Side-chain recognition between an antibody Fv and a hemerythrin-like protein

The target is a bacterial hemerythrin-like domain-containing protein. The site considered here is a largely helical surface that mixes aliphatic side chains with histidines and acidic residues, and the binder is an antibody Fv. All structures and outcomes are computed rather than measured, with each effect reflecting how a structure prediction model rates the interface.

Target sequence: MRQHQYLRSLRNKLLHLHACLLQAERINYEQRRGRVSSGELLQLVIEHEQFAWLHRISELIVHIDEMLSADEPILHDDLQELMRDVRELLMPSELGNAFERKYYHALQQEPAAVLAHAEVSKLLASDVEA

Starting Fv: VH: EVQLVQSGAEVKKPGASVKVSCKASGYTFTDYSMHWVRQAPGQGLEWIGGINPGNGSTFYRRKFQGRVTMTADTSTSTVYMELSSLRSEDTAVYYCARFDLKYYGFIYWGQGTLVTVSS VL: DVQVTQSPSSLSASVGDRVTITCRSSESNEYEDFLKFLSWYLHKPGKAPQLLIYEKSKRASGVPDRFSGSGSGTDFTLTISSLQPEDFATYYCQQLFMRHLTFGQGTKVEIK

Binder residues are labelled heavy or light and numbered sequentially along each chain, not by an antibody convention. In the starting complex, CDR-L1 lies against target Leu15, His18, Leu22 and Leu42, while CDR-L3 reaches the helix bearing target His55, Glu59 and Val62. CDR-H3 meets the target around Leu42 and Gln43, and framework residues of both chains touch the stretch from target Val62 to Ser69. Each step makes one replacement in the template, meaning the best design up to that point.

The first step is light Leu96→Tyr in CDR-L3, where the leucine rests against target Leu42. Computed binding goes down, and the template is kept. The variant cannot be placed on the target with confidence, so its contacts are unknown. The larger, more polar ring may fit poorly in a space suited to leucine.

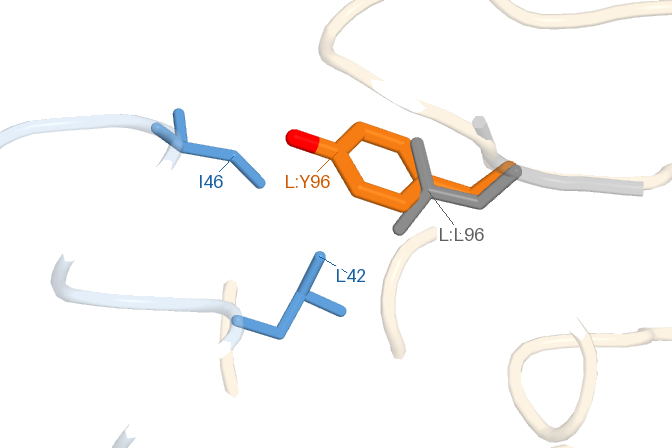
Light Leu96→Tyr is laid onto the earlier design's pose, with the old side chain in gray, the new one in orange and target Leu42 and Ile46 in blue. Each close-up shows one of several predicted models, with close polar atoms joined by dashes; some don't hold up in repeat predictions, and the text doesn't count them.

Heavy Ser57→Asp alters a CDR-H2 residue that has no consistent contact with the target. Predicted binding is improved, and this variant becomes the template. The aspartate makes no consistent contact either, and elsewhere a salt bridge between light Asp33 and target Arg26 disappears. The contacts do not explain the gain.

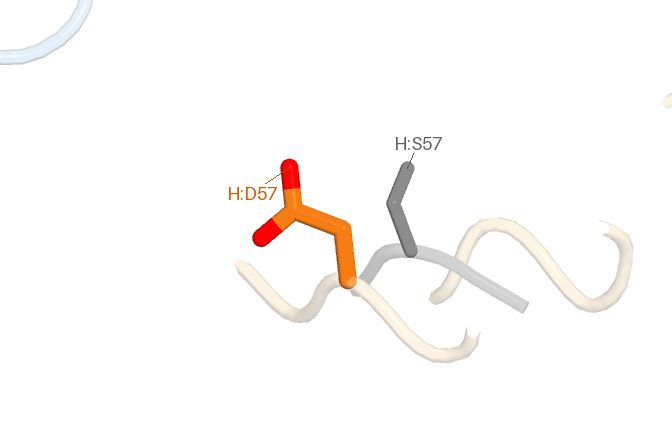
Heavy Ser57→Asp is shown with no target residue near enough to draw.

Light His100→Tyr replaces a CDR-L3 histidine that hydrogen-bonds to target Glu59 and lies against both Glu59 and Val62. The replacement is predicted to be neutral and is not carried forward. Tyrosine touches the same residues without the hydrogen bond. Light Val2 and Gln3 gain contact with target Asp65, while heavy Arg62 loses its packing against target Glu66. Either the hydrogen bond contributes little or these adjustments offset its loss.

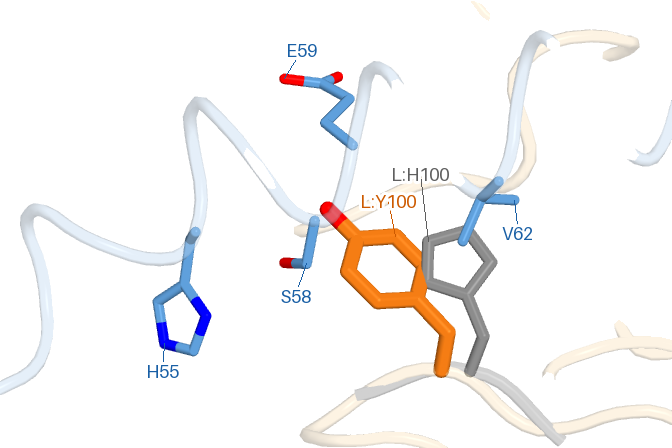
Light His100→Tyr appears beside target His55, Ser58, Glu59 and Val62.

At the neighbouring position, light Arg99→His exchanges an arginine that leans on target His55 and forms a salt bridge with Glu59. Predicted affinity decreases sharply, so arginine stays. No reliable bound arrangement emerges for the variant. Histidine is shorter and mostly uncharged at neutral pH, and probably cannot reproduce the ion pair.

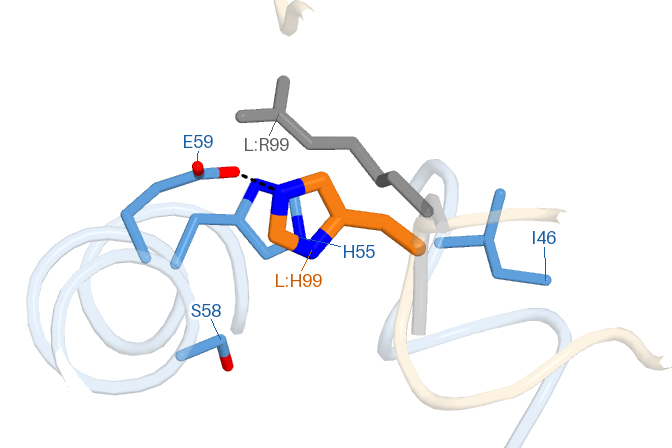
Light Arg99→His is shown with target Ile46, His55, Ser58 and Glu59.

In CDR-L1, light Tyr31→Phe removes the hydroxyl from a residue that sits against target Leu15, His18 and Ala19, hydrogen-bonding to His18 and the Ala19 backbone. Predicted binding is essentially unchanged, and the template keeps tyrosine. Phenylalanine holds no persistent contact, and light Asp33 parts from target Ser38. The tyrosine's interactions therefore seem to add little net benefit in this template.

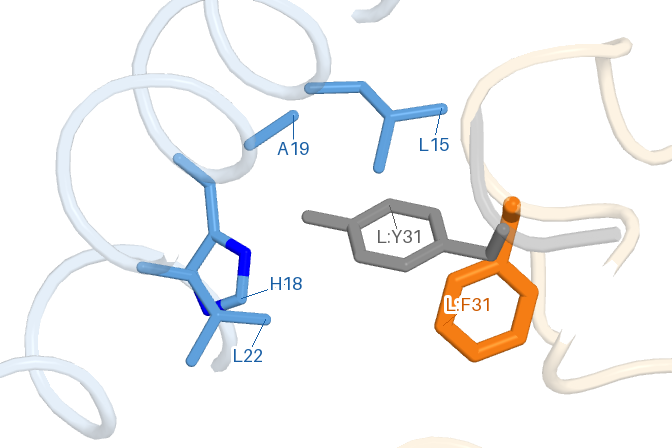
Light Tyr31→Phe is drawn with target Leu15, His18, Ala19 and Leu22.

Light Arg99→Lys returns to the CDR-L3 arginine that contacts target His55 and pairs with Glu59. The replacement is predicted to be strongly deleterious, and the template stands. As with histidine, the model finds no dependable placement. Since lysine keeps the positive charge, the two results suggest that charge alone is insufficient. The site probably needs arginine's reach and its flat guanidinium group, which can donate several hydrogen bonds while lying against a ring.

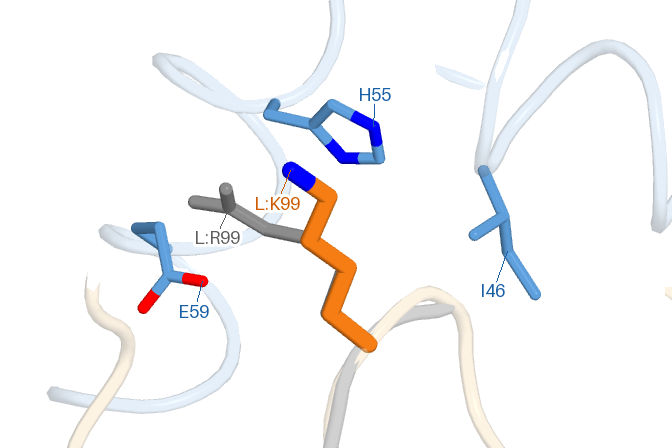
Light Arg99→Lys appears with target Ile46, His55 and Glu59.

Light Asp33→Tyr changes a CDR-L1 aspartate that touches target Ser38. Computed binding stays about level, and the replacement is not retained. The tyrosine finds no regular partner. Light Leu35 and Met98 gain contacts with target Leu42 and Ser58, respectively, while light Tyr31 and heavy Lys63 lose hydrogen bonds to the target. These gains and losses may roughly cancel.

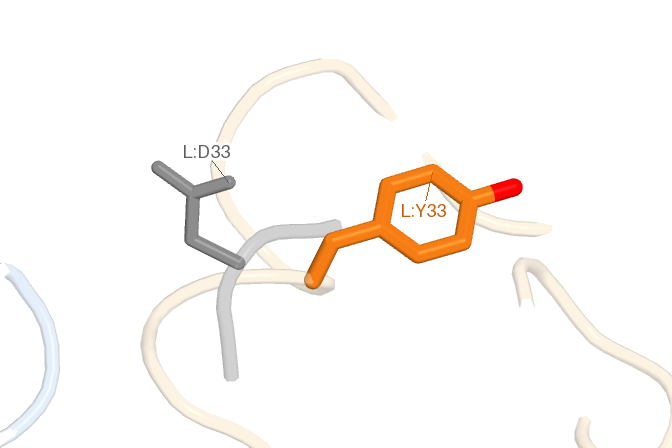
Light Asp33→Tyr is shown with the old binder laid onto the new pose and no target residue close enough to draw.

Heavy Ile107→Gly removes a CDR-H3 side chain that does not regularly touch the target. Predicted binding is reduced, and isoleucine is kept. Glycine also lacks a lasting contact, so the cause is presumably indirect. Losing a branched side chain and freeing the backbone could loosen the loop that presents heavy Leu101 and Tyr104.

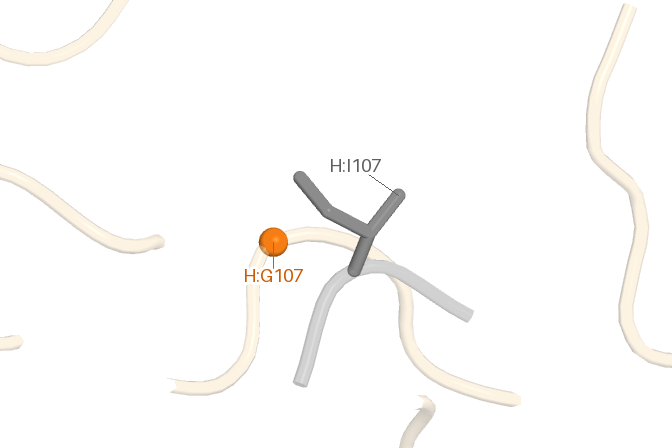
Heavy Ile107→Gly is shown without target residues, none being within drawing range.

Light Tyr31→His again varies the CDR-L1 ring that contacts target Leu15 and hydrogen-bonds to His18 and the Ala19 backbone. The effect is predicted to be neutral, leaving the template as it is. Histidine preserves the packing and the bond to target His18, but not the backbone bond. Together with the phenylalanine result, this suggests a position tolerant of different rings.

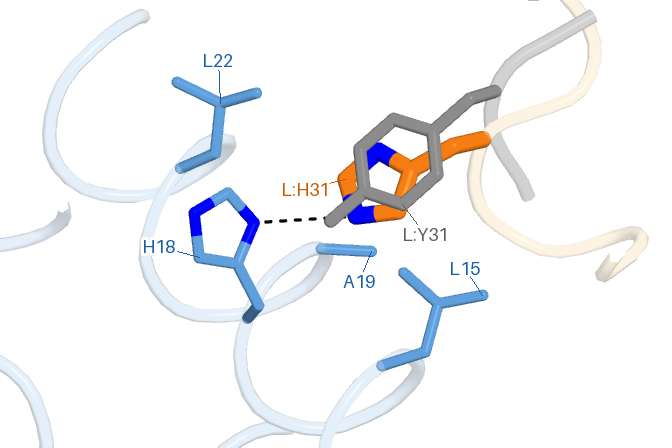
Light Tyr31→His is seen alongside target Leu15, His18, Ala19 and Leu22.

Light Phe34→Leu replaces a CDR-L1 ring that lies against target Leu22, Ser38, Leu41 and Leu42. Predicted affinity increases greatly, and the variant becomes the template. The leucine only grazes target Ser38 and Leu42, but the Fv shifts on the target. The heavy Tyr60 backbone now hydrogen-bonds to target His63, heavy Arg62 meets target Met67, and heavy Tyr104 reaches target Ile46. Heavy Lys63, light Glu30 and light Tyr31 each give up a hydrogen bond. A plausible reading is that the bulky ring, despite its own contacts, holds the Fv away from a better overall fit.

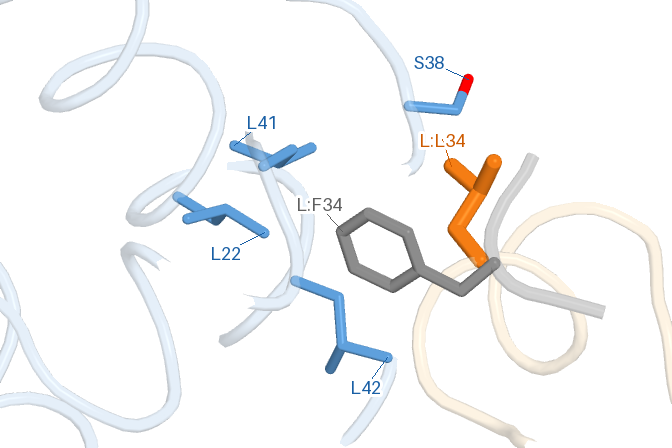
Light Phe34→Leu is drawn with target Leu22, Ser38, Leu41 and Leu42.

Light Leu96→Ile revisits the CDR-L3 leucine, which in this template just brushes target Ile46. Computed binding goes down steeply, and leucine stays. Isoleucine contacts target Leu42, and the Fv moves again. Some contacts form, including heavy Tyr104 with target Gly39, but heavy Tyr60 loses its bond to target His63, and heavy Arg62 loses its backbone bond to target Glu66 and its contact with Met67. With both tyrosine and an isomer of leucine disfavored, exact shape here probably helps to seat the binder.

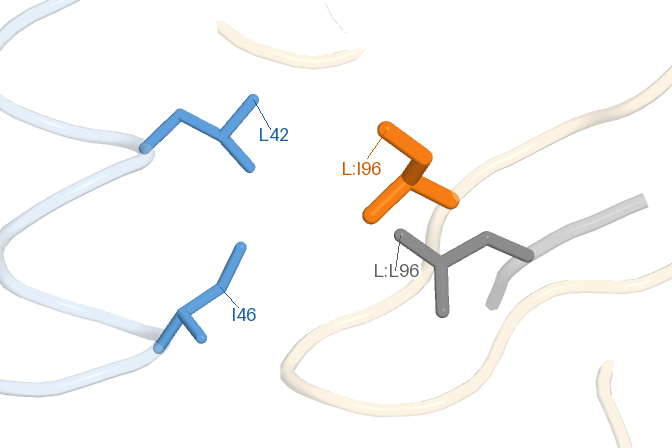
Light Leu96→Ile appears next to target Leu42 and Ile46.

Light Phe37→Val shortens a CDR-L1 side chain that rests on target Leu42. The replacement is predicted to be beneficial and enters the template. Valine makes only glancing contact with that leucine, and light Phe97 leaves target Val62. Meanwhile, heavy Tyr104 and the backbone of heavy Leu101 gain hydrogen bonds to target Gln43. Less bulk in CDR-L1 may let CDR-H3 settle against this helix.

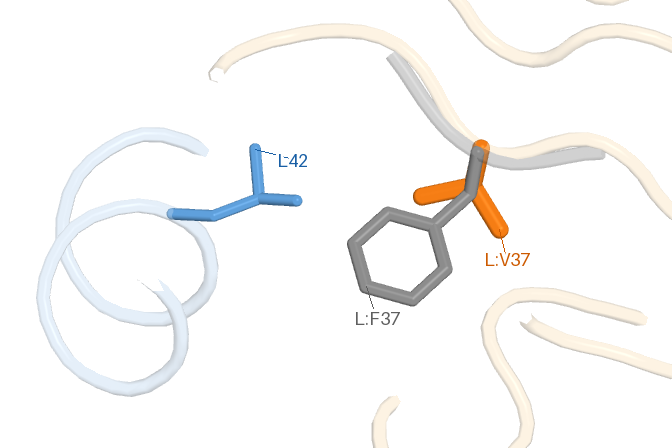
Light Phe37→Val is shown beside target Leu42.

Light Lys36→Arg exchanges a CDR-L1 lysine that has no stable partner on the target. Predicted binding is about the same, and lysine is retained. The arginine lies near target Arg11, a pairing of like charges that apparently costs little, perhaps because solvent can screen it.

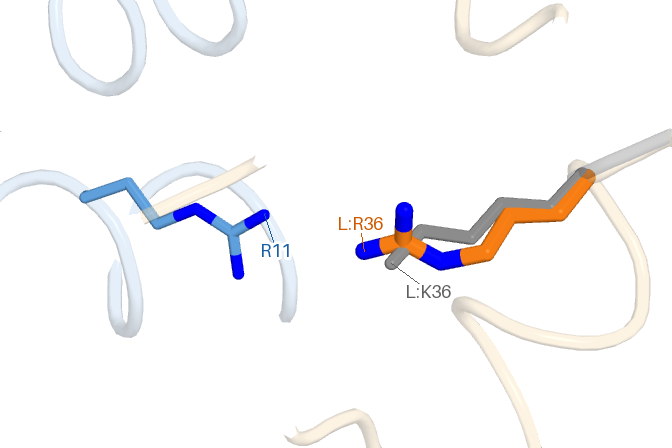
Light Lys36→Arg is drawn with target Arg11.

Heavy Tyr104→Phe takes the hydroxyl from a CDR-H3 ring that covers target Leu42, Gln43 and Ile46 and hydrogen-bonds to Gln43. Predicted affinity is essentially unchanged, and the template keeps tyrosine. Phenylalanine preserves the packing without the bond, while light Phe97 gains contacts with target Ile61 and Val62, and light Arg99 with target Ile46. The ring seems to matter more than the hydroxyl, although the added contacts may compensate.

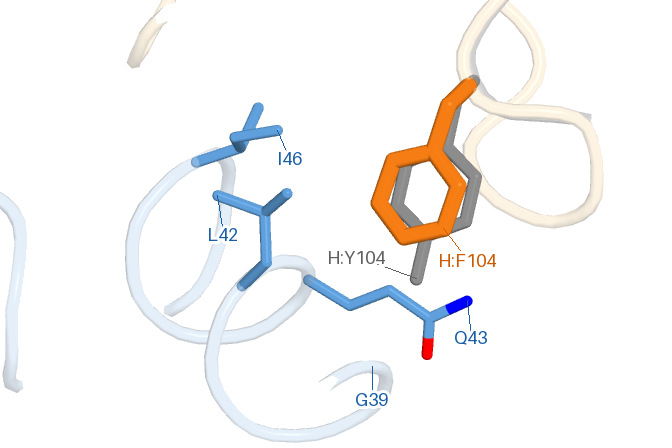
Heavy Tyr104→Phe appears with target Gly39, Leu42, Gln43 and Ile46.

The best design of the series carries heavy Ser57→Asp, light Phe34→Leu and light Phe37→Val. Its predicted binding is greatly improved over the start, and its interface is modelled with confidence.

Final Fv: VH: EVQLVQSGAEVKKPGASVKVSCKASGYTFTDYSMHWVRQAPGQGLEWIGGINPGNGDTFYRRKFQGRVTMTADTSTSTVYMELSSLRSEDTAVYYCARFDLKYYGFIYWGQGTLVTVSS VL: DVQVTQSPSSLSASVGDRVTITCRSSESNEYEDLLKVLSWYLHKPGKAPQLLIYEKSKRASGVPDRFSGSGSGTDFTLTISSLQPEDFATYYCQQLFMRHLTFGQGTKVEIK

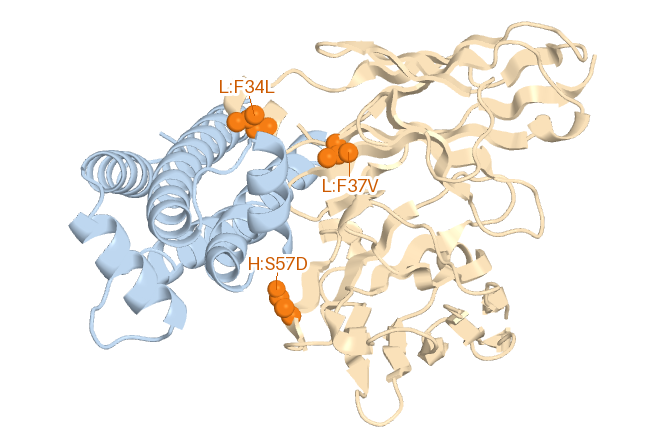
The whole final complex shows the target in pale blue, the binder in pale orange and the side chains that differ from the start as orange spheres.

Against this target, the predictions favor arginine at light 99, facing target His55 and Glu59, and leucine at light 96. Even the conservative alternatives, lysine and isoleucine respectively, are best avoided. At light 34 and 37 they favor smaller aliphatic side chains over phenylalanine, apparently because the heavy chain can then engage more fully. Heavy Leu101 and a ring at heavy 104, either tyrosine or phenylalanine, lie over target Gln43 and Ile46. Framework residues heavy Tyr60 and Arg62 meet the target around His63, with the arginine also pairing with target Asp78, and light Glu32 pairs with target Arg11, although no step tests these contacts directly.

The predictions are more permissive at light 31 and 100, where the other rings tried are tolerated despite lost hydrogen bonds, and they show no gain from tyrosine at light 33 or arginine at light 36. Away from direct contact, they favor aspartate over serine at heavy 57 and isoleucine over glycine at heavy 107. Overall, they favor a binder that preserves the CDR-L3 arginine and leucine and avoids excess CDR-L1 bulk over target Leu42.